The target is excisionase.

Target sequence: MNDQVVMVAPAPYVLMSLAAQITGLTVKAMRHKIDRGQWLDGKEYRKGPDGHIYISMRGFQSWVEKTG

Starting nanobody sequence: AVQLQASGGGFVQPGGSLRLSCAASGFTSAINRMGWFRQAPGKEREFVSAIFLLIGFTYYADSVKGRFTISRDNSKNTVYLQMNSLRAEDTATYYCAALTLGFDSDRVTDNFDYWGQGTQVTVSS

The predicted pose of the binder on its target:
């Protein structure tokens, strides 16, 4: 029986598809927050030099900690 | 059968402490988040605390920050709520909740889709 918990420290920035897997937010939900200006470039995400959107895990954590 | 089994409630004097546990079993999908809600008689259920199980991020209602700490067991699917400096207003039924599906909400306190039966916490002299 393997009952070990495998915990992975996320990279500082991750593609939206990986962010969805680890947070439970859908890609659609994250894109909506970006489009509505709820998440800002340089805070919760960054557009990389490849043109893709990367989610800041530190920015996400800060956003989550502003509880409603 | 999916179950969230909450335990650890009881009677305690003001200023005292209690530790709640919630064990999840029967889930076939990964649990993304677990948390605690509470409901006092005649009041609406309110968010207390939650933890993102894969990354360990925690968050709290303002009314409990600094007094309550949510944590998880390294074997996963079990969370704890350490409640310190308890006050009469903390008296409530405490419910464990889990989220296994992606959510599309502006608030991380919404859309928990599995719920336990609750455990009673009573703070009285």
């Amino acid at each position: 029986m393997n009952d070990q918990v495998v915990m992975v420290a996320p990279a500082p920035y991750v593609l939206m598809s990986l962010a969805a897997q680890i947070t439970g937010l859908t890609v659609k939900a994250m894109r909506h927050k970006i489009d509505r200006g709820q998440w800002l470039d340089g805070k919760e995400y960054r557009k990389g030099p490849d043109g893709h959107i990367y989610i800041s895990m530190r920015g996400f954590q800060s956003w989550v900690e502003k509880t409603g | 059968a999916v179950q969230l089994q909450a335990s650890g409630g009881g009677f305690v004097q003001p200023g005292g402490s209690l530790r709640l546990s919630c064990a999840a079993s029967g889930f076939t999908s990964a649990i993304n988040r677990m948390g605690w809600f509470r409901q006092a008689p005649g009041k609406e259920r309110e968010f207390v605390s939650a933890i993102f199980l894969l990354i360990g991020f925690t968050y709290y209602a303002d009314s409990v920050k600094g007094r309550f700490t949510i944590s998880r067991d390294n074997s996963k699917n079990t969370v704890y709520l350490q409640m310190n400096s308890l006050r009469a207003e903390d008296t409530a039924t405490y419910y464990c909740a889990a989220l296994t599906l992606g959510f599309d909400s502006d608030r991380v306190t919404d859309n928990f889709d599995y719920w336990g039966q609750g455990t009673q916490v009573t703070v009285s002299s």

Every structure and effect described here was computed, by modelling complexes and comparing them, and none was measured.

The first variant carried D104E+V108L in the binder's CDR3 (residues are numbered sequentially along each chain). Asp104 had grazed the target's Thr26, Lys28 and Ala29, while Val108 rested against its Trp63 and Val64. With both substitutions applied, binding was predicted to strengthen, and this variant became the template. Glu104 lay against Thr26 and formed a salt bridge with Lys28, Leu108 kept valine's partners, and binder Lys65 gained a hydrogen bond to the backbone of target Thr67. Longer reach may have helped at either position.

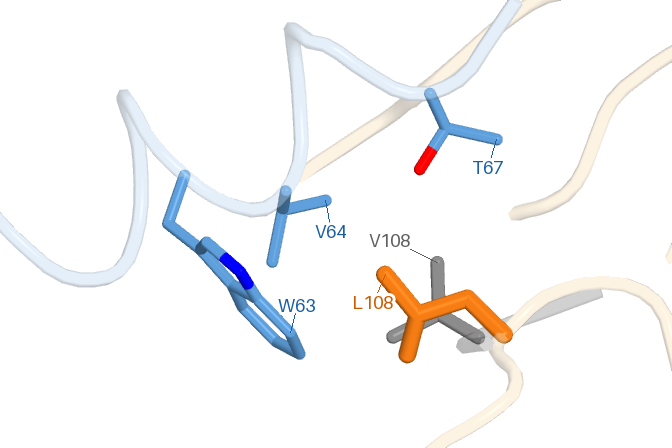
V108L beside target Trp63, Val64 and Thr67, with the old side chain gray, the new one orange and target residues blue. Only one of the repeated predictions is pictured each time, with dashes for its possible hydrogen bonds; the text goes by what most predictions agree on, which may be fewer bonds.

F57T+T58M changed CDR2, where Phe57 had pressed against target Met57, Phe60 and Gln61, and Thr58 had skimmed Val64 and Glu65. The pair was predicted to be strongly affinity-reducing. The variant could not be placed reliably on the target, plausibly because threonine cannot cover the surface that an aromatic ring does.

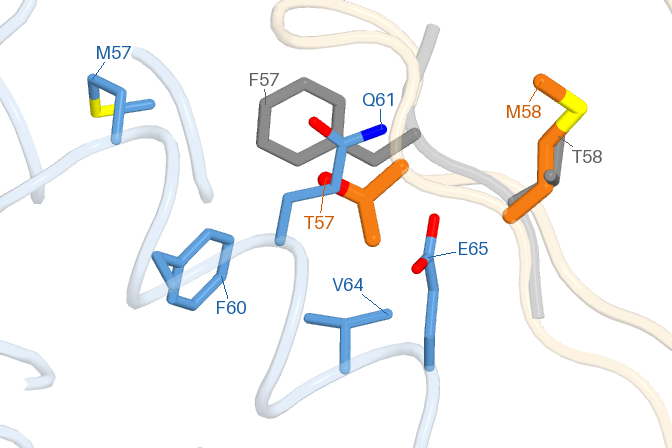
F57T+T58M laid onto the template's pose, with target Met57, Phe60, Gln61, Val64 and Glu65.

L101G+L108P replaced two CDR3 leucines, the first just reaching target Gly24 and the second seated on Trp63 and Val64. The computed consequence was greatly weakened binding. No dependable complex emerged. Proline may have distorted the loop at a hydrophobic contact, and glycine may have loosened it.

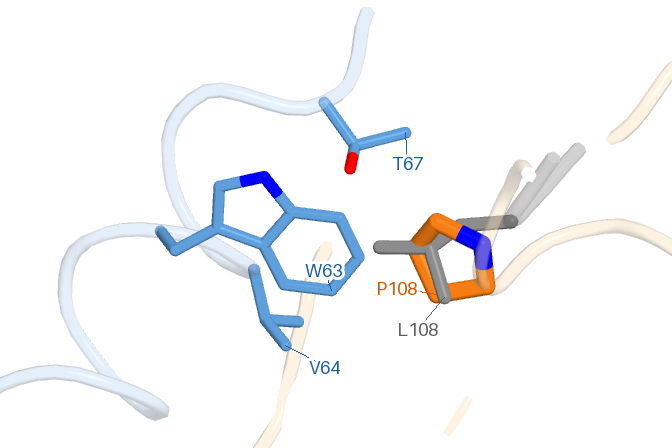
L108P beside target Trp63, Val64 and Thr67.

In F103Y+T109G, both original CDR3 residues had made only light contact, Phe103 with target Gly24, Leu25, Thr26 and Ala29, and Thr109 with Thr67. Once they were replaced, the modelled interaction weakened sharply. The binding geometry was uncertain, so contacts could not show whether the added hydroxyl or a more flexible loop was responsible.

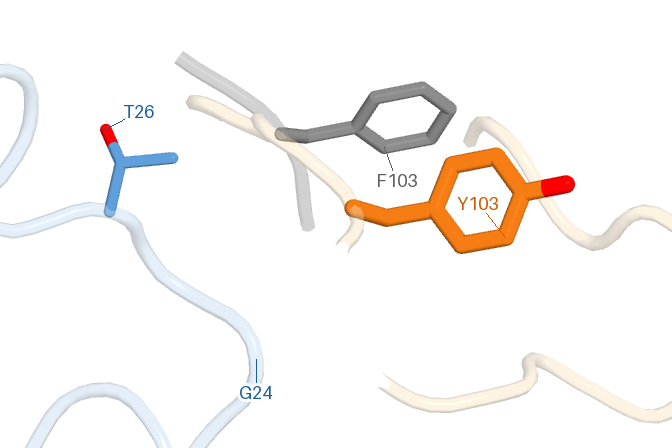
F103Y with target Gly24 and Thr26.

G102S gave a side chain to a CDR3 glycine that had brushed target Gly24 and Thr26. The prediction was roughly affinity-neutral, and the template was retained. Ser102 hydrogen-bonded to the Gly24 backbone, while binder Lys65 lost a hydrogen bond to the backbone of target Glu65. Gain and loss may have cancelled.

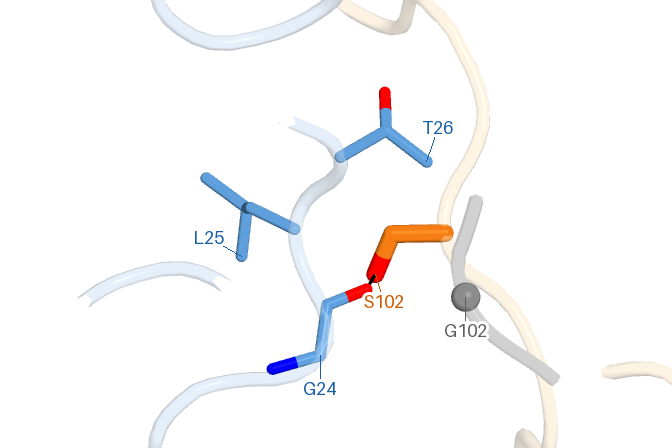
G102S near target Gly24, Leu25 and Thr26.

L54I+L101K altered CDR2 Leu54, which leaned on target Ile22, and CDR3 Leu101, at the edge of contact with Gly24. The predicted result was strengthened binding, and both substitutions entered the template. Ile54 still met Ile22 and Lys101 still scarcely reached Gly24, so the contacts did not explain the gain.

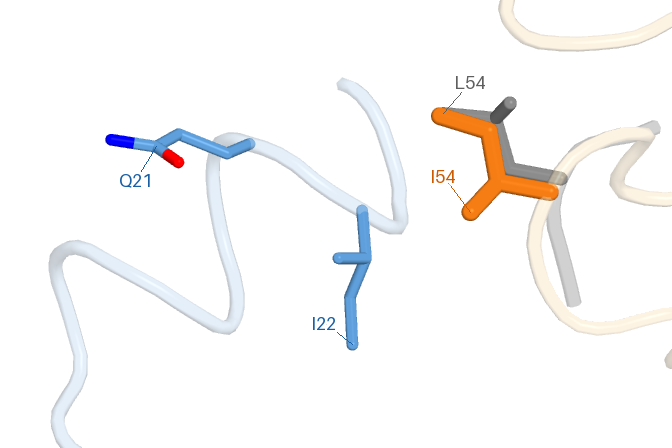
L54I next to target Gln21 and Ile22.

F52M+F57Q removed two CDR2 rings: Phe52 had sat against target Thr23, Phe60 and Val64, and Phe57 against Met57, Phe60 and Gln61. With these changes, the hold on the target was expected to weaken greatly. No trustworthy arrangement was found. Flexible side chains, one of them polar, were probably poor replacements for flat rings on this largely hydrophobic patch.

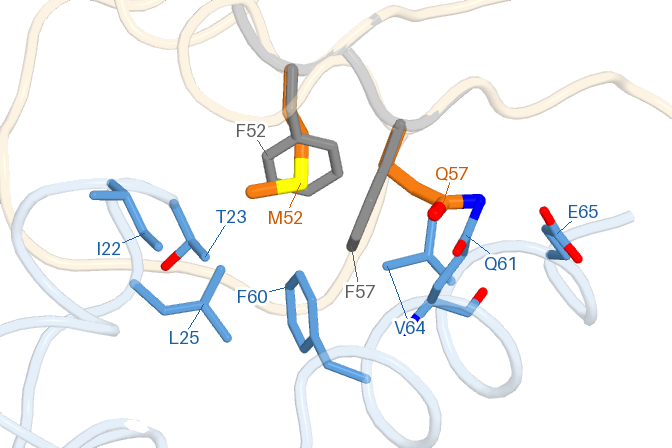
F52M+F57Q laid onto the template's pose, with target residues including Thr23, Phe60, Gln61 and Val64.

F52S+Y59L changed the same Phe52 along with CDR2 Tyr59, which had covered target Val64 and Thr67. This combination was modelled as severely affinity-reducing. The binder's position was left unresolved. Both rings had bordered Val64, so losing them together likely uncovered that part of the target helix.

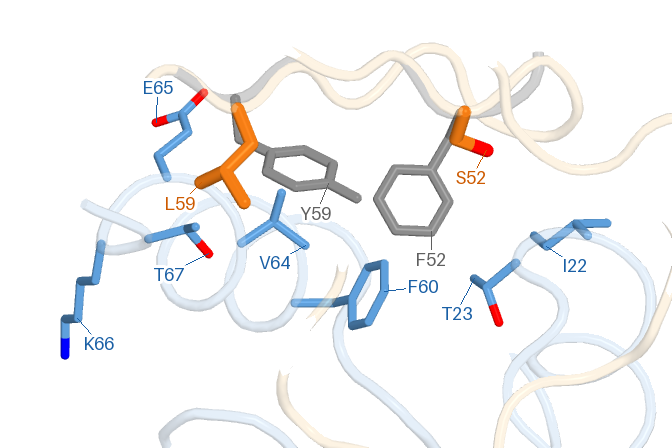
F52S+Y59L superimposed on the template's pose, near target Thr23, Phe60, Val64 and Thr67.

E104Y+D106R replaced two acidic CDR3 residues. Glu104 had lain against target Thr26 and Lys28, and Asp106 had formed a salt bridge with Arg36. The expected consequence was much weaker binding. Tyr104 moved onto target Ala29 and His32, hydrogen-bonding to the latter, while Arg106 found no lasting partner. Trading two negative charges for a positive one probably suited this basic stretch of the target poorly.

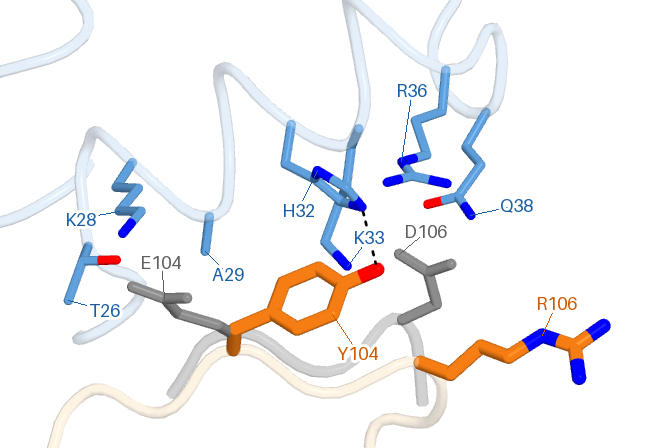
E104Y+D106R among target residues including Thr26, Lys28, Ala29, His32 and Arg36.

F52Y+G102A added a hydroxyl to the ring facing target Thr23, Phe60 and Val64, and a methyl to the glycine near Gly24 and Thr26. When both were introduced, predicted binding fell steeply. The variant had no well-defined placement. Since serine had been tolerated at 102, burial of the hydroxyl seemed the likelier cause, although it was not tested alone.

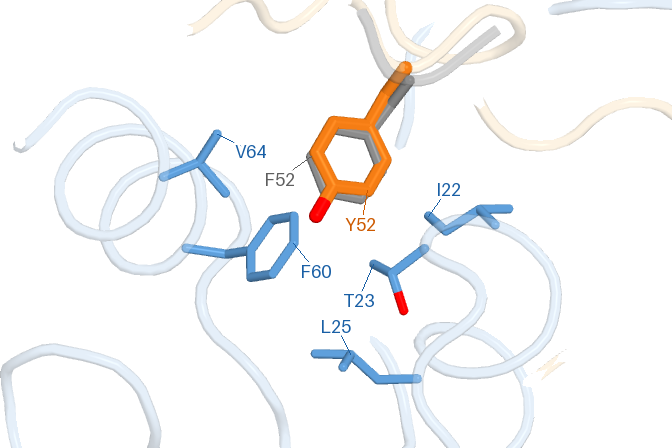
F52Y with target Ile22, Thr23, Leu25, Phe60 and Val64.

D106H+L108F put rings in place of Asp106, the partner of target Arg36, and Leu108, the neighbour of target Trp63 and Val64. The calculation marked the pair as heavily affinity-reducing. It gave no reliable contacts to inspect, but lost charge, crowding by phenylalanine, or both could account for the decline.

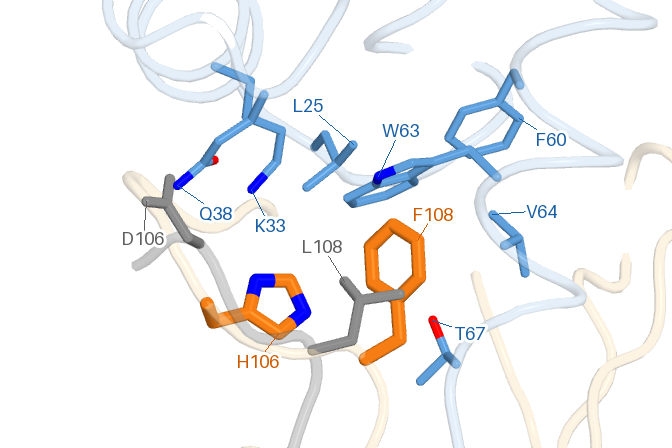
D106H+L108F near target residues including Lys33, Gln38, Trp63 and Val64.

D106E lengthened the acid paired with target Arg36 by one methylene. The predicted consequence was largely preserved binding, and the template kept aspartate. Glu106 hydrogen-bonded to target Gln38 instead, suggesting that this particular salt bridge was dispensable, at least while the negative charge remained.

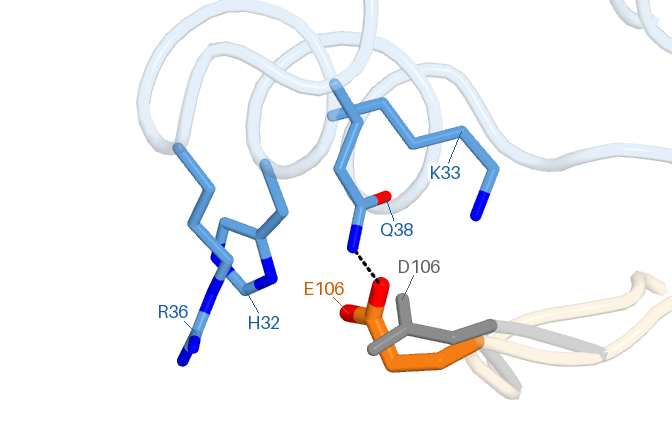
D106E with target His32, Lys33, Arg36 and Gln38.

L108I exchanged the leucine on target Trp63 and Val64 for its isomer. With this substitution, binding was expected to weaken. Yet Ile108 kept both partners and added Thr67, and the backbone of binder Ser105 gained a hydrogen bond to target Lys33. These contacts did not account for the loss; branching closer to the backbone may have fitted less comfortably.

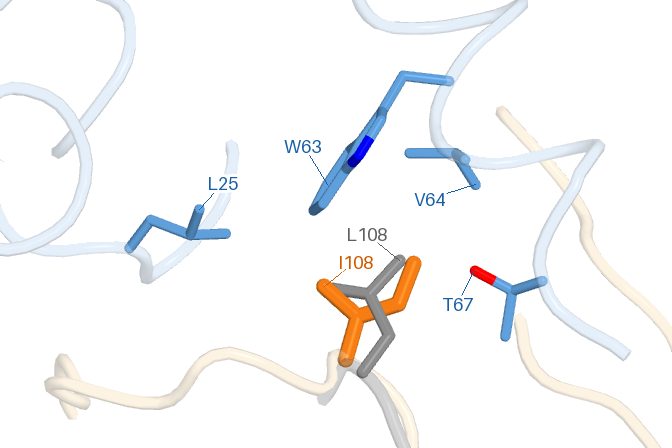
L108I beside target Leu25, Trp63, Val64 and Thr67.

S105G removed the side chain of a CDR3 serine that had only grazed target Lys33. It was predicted to be strongly affinity-enhancing and joined the template. The backbone of Gly105 hydrogen-bonded to Lys33. Glycine allows backbone angles that other residues disfavor, which may have let the loop make this bond without strain.

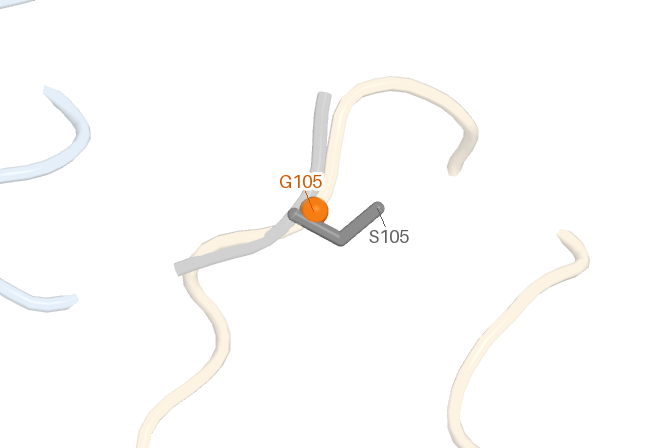
S105G, with no target residue close enough to be drawn.

Y59H+L108V shrank Tyr59, which lay on target Val64 and Thr67, and Leu108, which lay on Trp63 and Val64. The modelled consequence was far weaker binding. Both new residues kept those partners, and His59 added a hydrogen bond to the Val64 backbone. However, binder Ile55 lost contact with target Met57 and Phe60, and binder Phe57 with Met57, suggesting that the smaller side chains changed how CDR2 was seated.

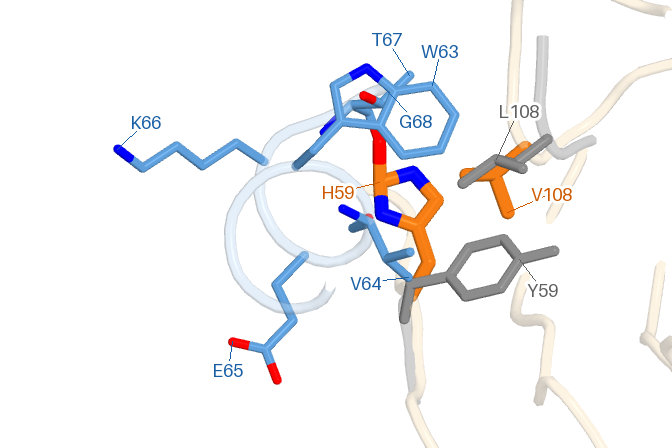
Y59H+L108V alongside target residues Trp63 through Gly68.

F103T+L108H made two hydrophobic CDR3 residues polar. In this template, Phe103 rested on target Leu25 and shared backbone hydrogen bonds with Gly24 and Thr26, while Leu108 met Trp63 and Val64. When the pair was applied, binding was predicted to weaken greatly, and the binder shifted. Thr103 met target Ala29 and bonded through its backbone to Lys33, but His108 had no stable contact. Binder Gly102 and Arg107 gained hydrogen bonds to the target backbone, whereas Ile55 lost target Met57 and Phe60, and Tyr59 lost Thr67. The polar gains apparently could not repay the lost packing.

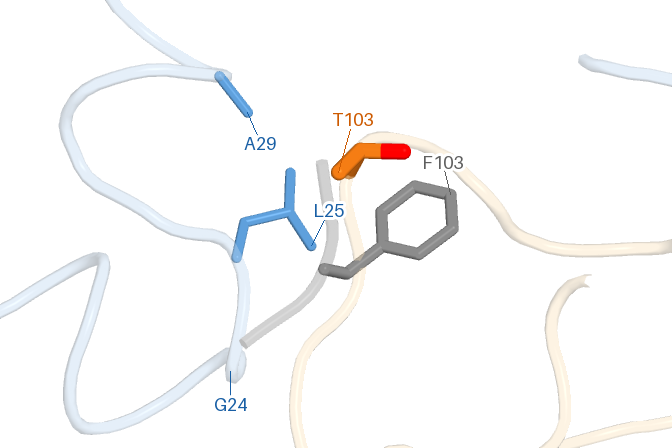
F103T with target Gly24, Leu25 and Ala29.

The best design overall carried L54I+L101K+D104E+S105G+V108L. Its interface was modelled with confidence, and it was predicted to bind far better than the start.

Final sequence: AVQLQASGGGFVQPGGSLRLSCAASGFTSAINRMGWFRQAPGKEREFVSAIFLIIGFTYYADSVKGRFTISRDNSKNTVYLQMNSLRAEDTATYYCAALTKGFEGDRLTDNFDYWGQGTQVTVSS

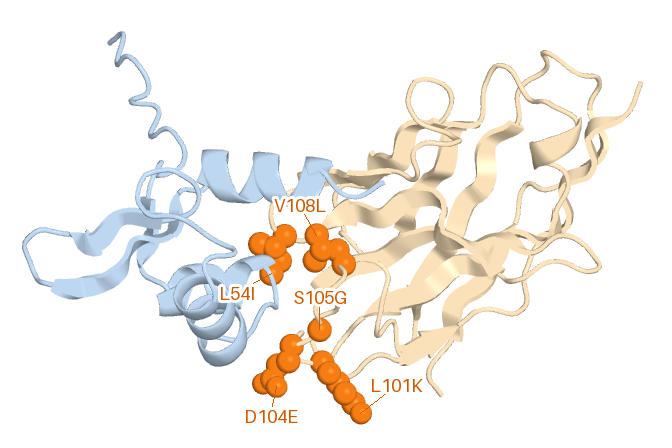
The whole final complex, with the target pale blue, the binder pale orange and side chains that differ from the start as orange spheres.

The predictions favored a binder that covered the target's hydrophobic surface around Ile22, Met57, Phe60, Trp63 and Val64. CDR2 did so with aromatic Phe52, Phe57 and Tyr59 and aliphatic Ile54 and Ile55. CDR3 supplied Leu108, where even isoleucine was predicted to bind less well, and Phe103, which lay on target Leu25 and paired its backbone with Gly24 and Thr26. Framework Asp62 and Lys65 added hydrogen bonds to the backbone at the target's C-terminal end.

Near the target's basic Lys28, Lys33 and Arg36, the predictions favored glycine at binder position 105, the clearest single gain, and appeared to prefer acids at 104 and 106, with either aspartate or glutamate serving at 106. They argued against replacing the interface's aromatic rings, removing those negative charges, or putting proline, a ring or a polar group at 108, although these warnings came from paired substitutions. Extra hydrogen bonds were not favored when they came at the expense of hydrophobic fit.